Scientist: The target is an excisionase family DNA binding protein from Pseudonocardiaceae, possibly just one domain, and the binder is a nanobody.

Target: MSLEVLNNSIRDDRVEPEDEPCRTDLPRPIVLTVKEACQVLRISRWTLYDLIRARAIETITIGRSRRIPVSSVSKYIERRLAEDLQ

Starting nanobody: QVQLVESGGGLVQAEGSLRLSCLVSGDTPNVLGLGWYRQAPGKQREFVARIVLGITISYADSVRGRFTISKDNSKKTLYLQMGSLQPEDTAVYYCRLYDGGSYWGQGTQVTVSS

Where is the site?

Colleague: On a largely helical surface, including the target's C-terminal helix. All structures and binding outcomes here are computed rather than measured. Numbering runs sequentially along each chain, without an antibody scheme.

Scientist: The starting nanobody is our parent sequence, and it has no reliable pose to read contacts from. How does Ser102→Arg, in CDR3, change binding?

Colleague: It erodes predicted binding. The variant adds a long, positive side chain but also lacks a dependable pose, so the cause is unclear.

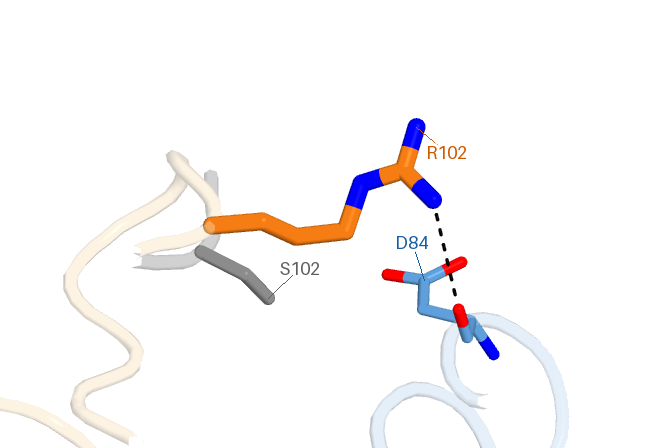
Ser102→Arg near target Asp84, with the old binder laid onto the new pose, the old side chain gray, the new one orange and target residues blue. These views use one predicted model apiece and draw its polar contacts as dashes; only those that persist from model to model count as bonds in the text.

Scientist: Does Tyr98→Phe, also in CDR3, improve binding?

Colleague: No, it's predicted to be roughly neutral. Removing the hydroxyl leaves the placement unresolved.

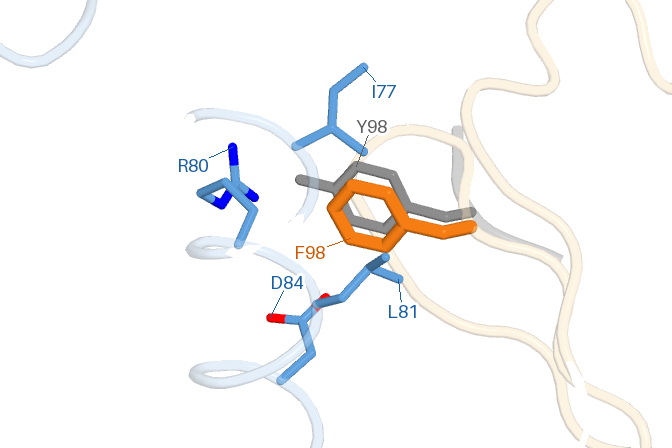
Tyr98→Phe with target Ile77, Arg80, Leu81 and Asp84.

Scientist: If Asn30→Ile went into CDR1, would the complex be more or less stable?

Colleague: About equally stable, as modelled. Ile30 rests against target Arg42, but that nonpolar contact apparently adds little.

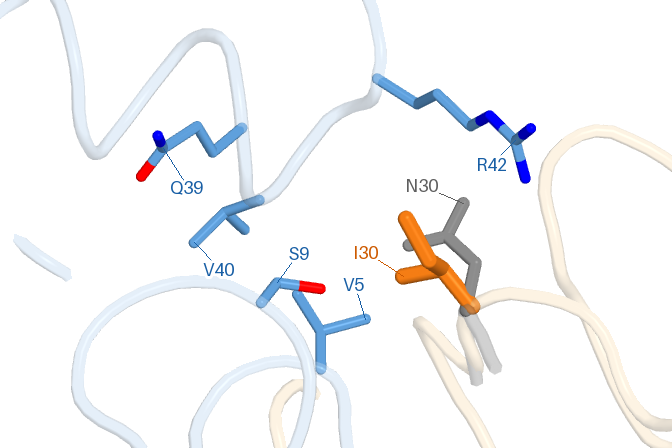
Asn30→Ile near target Val40 and Arg42, with the old binder laid onto the new pose.

Scientist: Does the CDR2 variant Arg50→Lys/Thr56→Ile gain or lose affinity?

Colleague: It loses predicted affinity. With no trustworthy pose before or after, neither mutation can be singled out.

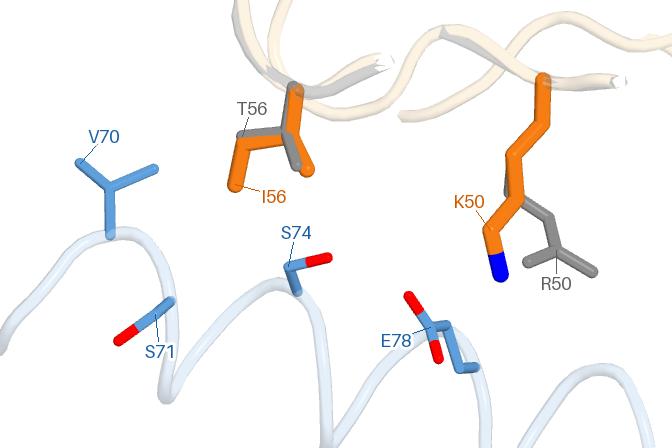
Arg50→Lys/Thr56→Ile near target Val70, Ser74 and Glu78, with the old binder laid onto the new pose.

Scientist: Does Ser58→Arg, in CDR2, make the association less stable?

Colleague: No, computed stability is about the same. The added charge doesn't settle the pose.

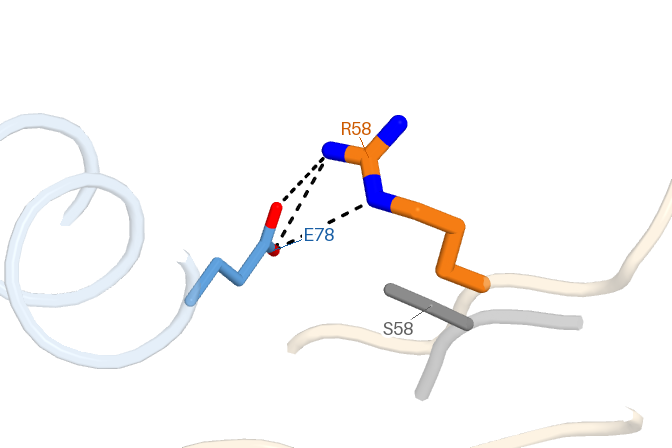
Ser58→Arg with target Glu78.

Scientist: Asn30 still has no defined partners. What does Asn30→His do to binding?

Colleague: It boosts predicted binding, and this variant becomes the parent sequence. His30 lies against target Val40 and Arg42, hydrogen bonding to the Val40 backbone and to Arg42. Its ring offers both a packing surface and polar nitrogens, which may explain why it helps where isoleucine doesn't.

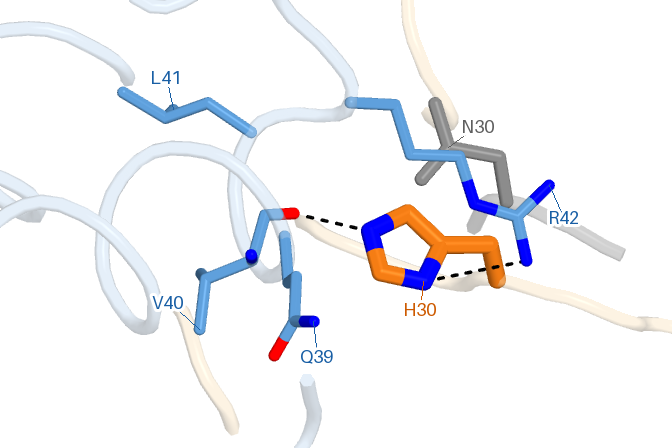
Asn30→His with target Gln39, Val40, Leu41 and Arg42.

Scientist: In CDR2, Val52 sits against target Ser74 and Ile77, while Ile55 grazes Val70. Does Val52→Ile/Ile55→Tyr improve binding?

Colleague: No, the prediction is roughly neutral. Ile52 adds target Glu78, and Tyr55 leans on Arg28 and Val70. However, the pose moves and the binder's His30 loses its packing with target Val40, so gains and losses may cancel.

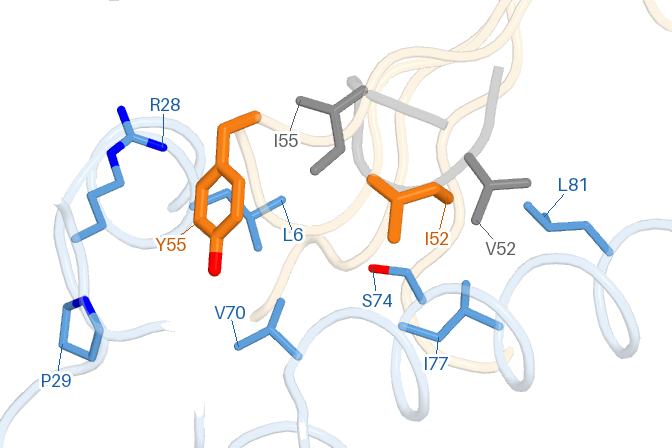
Val52→Ile/Ile55→Tyr with target Arg28, Val70, Ser74 and Ile77.

Scientist: With Val52→Ile alone at that Ser74 and Ile77 contact, would the complex be more or less stable?

Colleague: About equally stable in the prediction. The extra carbon reaches target Glu78 and Leu81, but the binder's Arg50 stops packing against Glu78, perhaps an even trade.

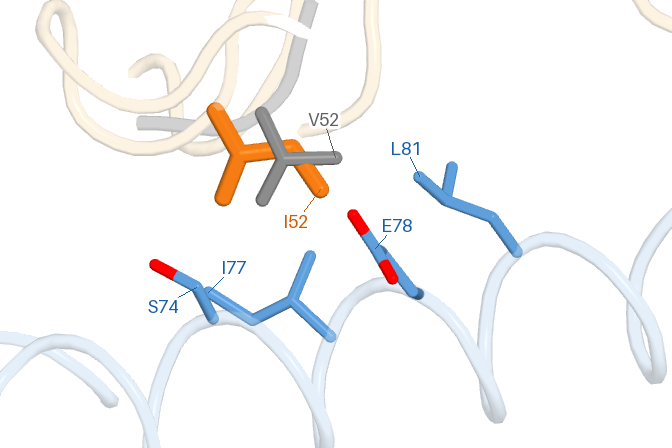
Val52→Ile with target Ser74, Ile77, Glu78 and Leu81.

Scientist: Gly33 in CDR1 has no consistent partner, and Thr56 touches and hydrogen bonds to target Ser74. Does Gly33→Ala/Thr56→Ile gain or lose affinity?

Colleague: It gains predicted affinity, and both mutations enter the parent sequence. Ala33 meets target Leu81, while Ile56 gives up the hydrogen bond and only brushes Val70 and Ser74. A methyl against leucine is a plausible hydrophobic gain, but neither mutation is tested alone.

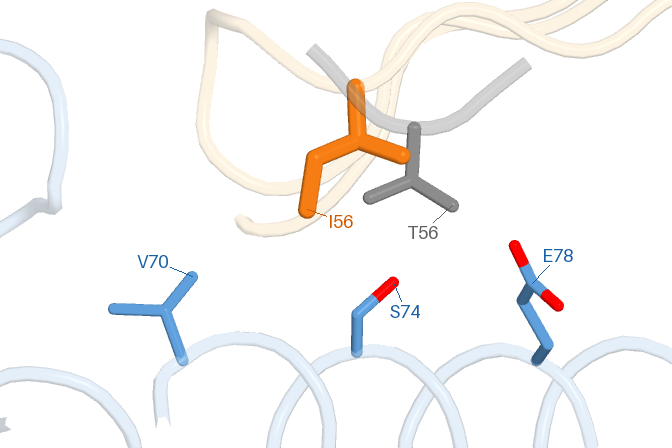
Thr56→Ile with target Val70, Ser74 and Glu78.

Scientist: Pro29 in CDR1 skims target Arg42, and Val52 still contacts Ser74 and Ile77. Does Pro29→Ser/Val52→Ile make the association less stable?

Colleague: No, the modelled association becomes more stable, so both are carried forward. The pose adjusts, Ser29 lightly touches target Ser2, and Ile52 adds Glu78. Removing proline may free the loop. Still, Val52→Ile is neutral only on an earlier parent sequence, so the credit stays with the pair.

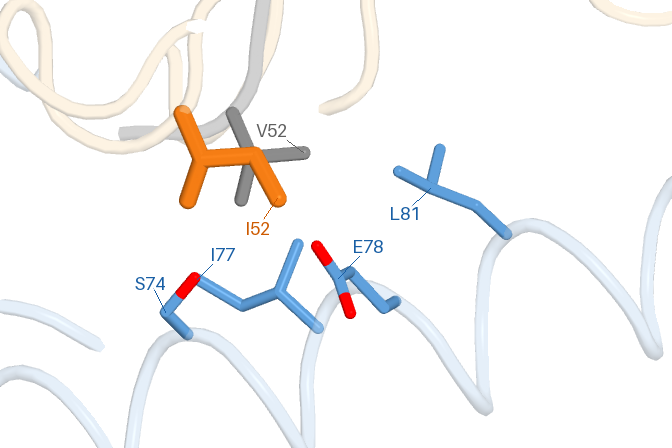
Val52→Ile with target Ser74, Ile77, Glu78 and Leu81.

Scientist: In CDR3, Arg96 lies against target Leu81 and hydrogen bonds to its backbone, while Tyr98 covers Ile77, Arg80 and Leu81. How does Arg96→Asn/Tyr98→Arg change binding?

Colleague: It severely erodes predicted binding, and no reliable pose remains. Asparagine may be too short to reach that backbone, and arginine swaps an aromatic ring for a positive charge beside target Arg80. Either or both could be responsible.

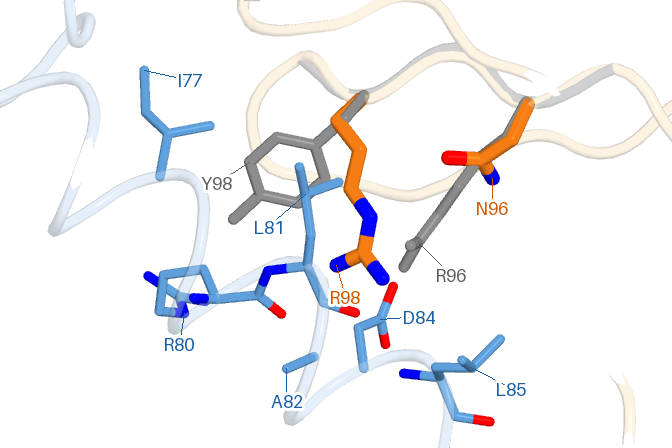
Arg96→Asn/Tyr98→Arg near target Ile77, Arg80 and Leu81, with the variant laid onto the earlier design's pose.

Scientist: Val31 in CDR1 brushes target Ser2 and Leu3, and Ser58 grazes Glu78. Does Val31→Ala/Ser58→Gly improve binding?

Colleague: No, it's computed to be roughly neutral. Neither smaller residue keeps a steady contact, suggesting those touches matter little. As the binder repositions, its Arg50 leaves target Leu81 for packing and a salt bridge with Glu78.

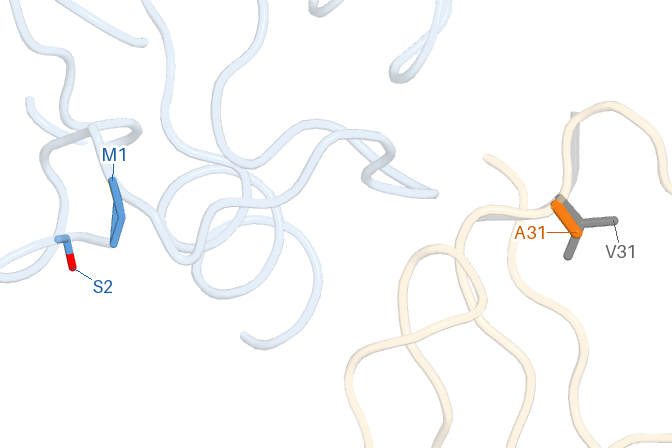
Val31→Ala with target Met1 and Ser2.

Scientist: Leu53 in CDR2 nestles against target Val73 and Ile77. With Leu53→Val, would the complex be more or less stable?

Colleague: Less stable, as predicted. Val53 meets target Val40 instead, and in the altered pose the binder's Leu32 loses Val40 and its Tyr98 loses Ile77. The binder's Arg50 gains a salt bridge to Glu78, and its Ile56 settles against Val70 and Ser74, but these apparently don't compensate. Leucine's longer reach probably suits this hydrophobic patch.

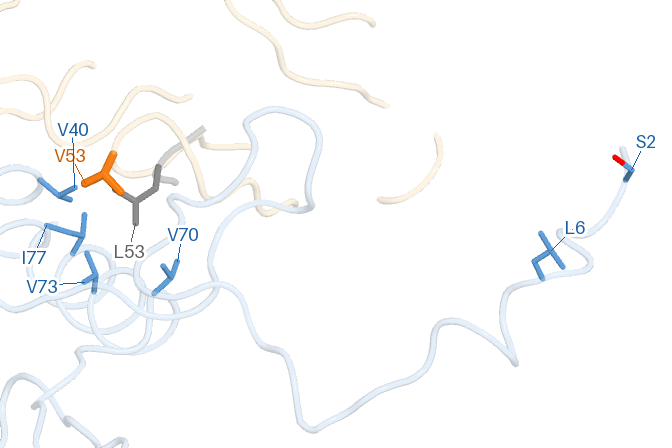
Leu53→Val with target Val40, Val70, Val73 and Ile77.

Scientist: Thr28 in CDR1 just reaches target Met1 and Ser2, and Tyr98 still covers Ile77, Arg80 and Leu81. Does Thr28→Gly/Tyr98→Phe gain or lose affinity?

Colleague: Neither; predicted affinity is conserved. Gly28 has no lasting contact, while Phe98 keeps the ring's partners and adds target Asp84. With a shift in pose, the binder's Gly100 and Ser102 make backbone hydrogen bonds to target Arg80 and Asp84, respectively, but its Leu32 loses Val40. The tyrosine hydroxyl looks dispensable.

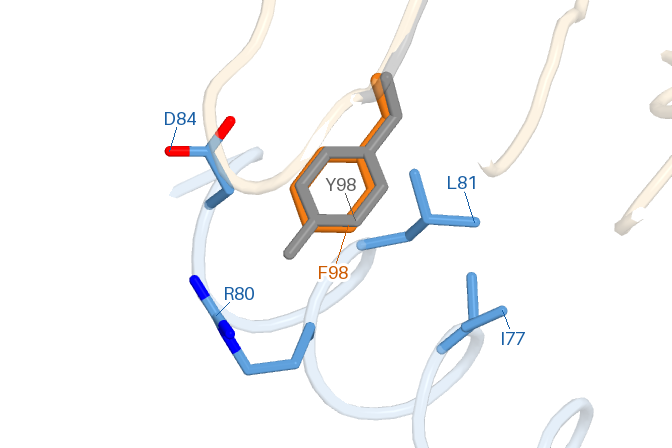
Tyr98→Phe with target Ile77, Arg80, Leu81 and Asp84.

Scientist: Ile55 now rests against target Arg28. Does Ile55→Asp make the association less stable?

Colleague: No, it's expected to become more stable, and the mutation joins the parent sequence. Asp55 forms a salt bridge with Arg28, and the pose shifts, with the binder's Leu53 gaining a backbone hydrogen bond to the same arginine. A negative charge likely suits this partner better than packing alone, as isoleucine or tyrosine provides.

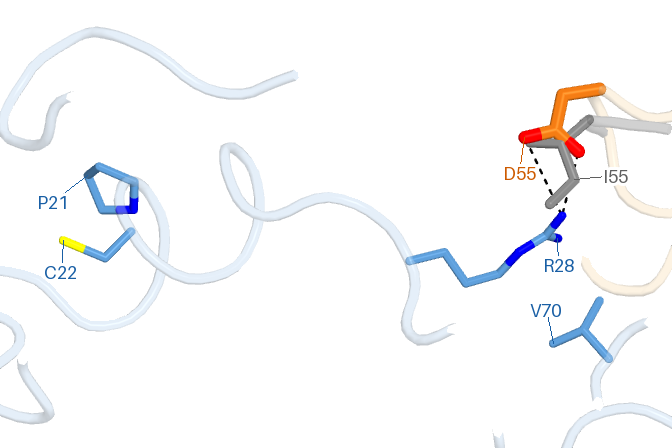
Ile55→Asp with target Pro21, Cys22, Arg28 and Val70.

Scientist: Ile52 lies against target Ser74, Ile77 and Glu78. What does Ile52→His do to binding?

Colleague: It sharply erodes predicted binding. His52 keeps Ser74 and Glu78 and hydrogen bonds to Ser74, but loses Ile77. The binder moves, bringing its Leu53 against target Ser74 and its Asp55 closer against Arg28, yet Leu53 loses its hydrogen bond to Arg28 and Tyr98 loses Arg80. A polar ring seems a poor fit where valine and isoleucine both reach target Ile77.

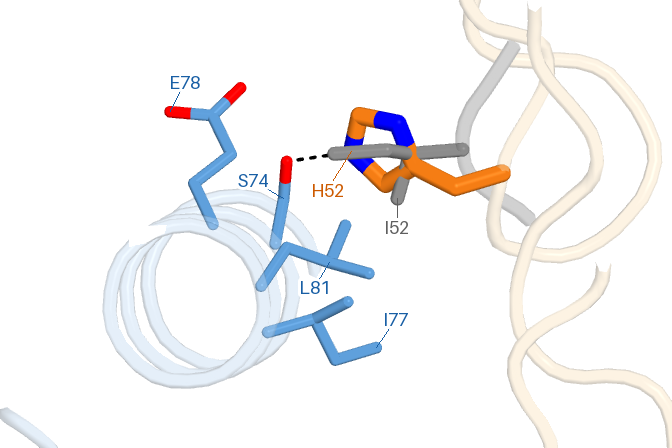
Ile52→His with target Ser74, Ile77, Glu78 and Leu81.

Scientist: Which design is best overall?

Colleague: The one carrying Pro29→Ser/Asn30→His/Gly33→Ala/Val52→Ile/Ile55→Asp/Thr56→Ile. Its predicted binding is far better than the starting nanobody's, though the interface is modelled with only moderate confidence.

Final nanobody: QVQLVESGGGLVQAEGSLRLSCLVSGDTSHVLALGWYRQAPGKQREFVARIILGDIISYADSVRGRFTISKDNSKKTLYLQMGSLQPEDTAVYYCRLYDGGSYWGQGTQVTVSS

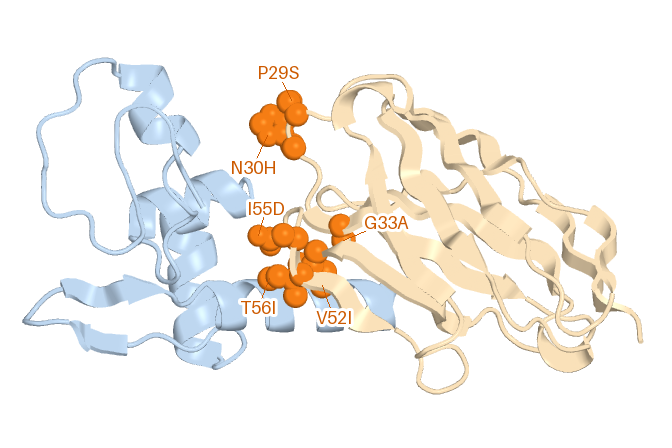
The whole final complex, with the target pale blue, the binder pale orange and side chains that differ from the start as orange spheres.

Scientist: So what does this target want from a binder?

Colleague: The predictions favor hydrophobic cover for target Ile77 and Leu81. The binder's Leu32, Ile52, Leu53 and Tyr98 surround Ile77, while its Ala33, Arg50, Arg96 and Tyr98 meet Leu81, with Arg96 also hydrogen bonding to that backbone. Framework Tyr37, Arg45 and Trp104 contact target Leu85, though no variant tests them.

In the binder, that suggests valine or isoleucine at 52, leucine at 53, arginine at 96 and an aromatic ring at 98. Beside the target's arginines, the predictions favor aspartate at 55 for Arg28 and histidine at 30 for Arg42, although His30 retains only its packing there in the final pose.

They argue against histidine at 52, shortening Leu53, and replacing Arg96 and Tyr98 together with asparagine and arginine. An added hydrogen bond or salt bridge doesn't appear to repay lost hydrophobic packing around target Ile77.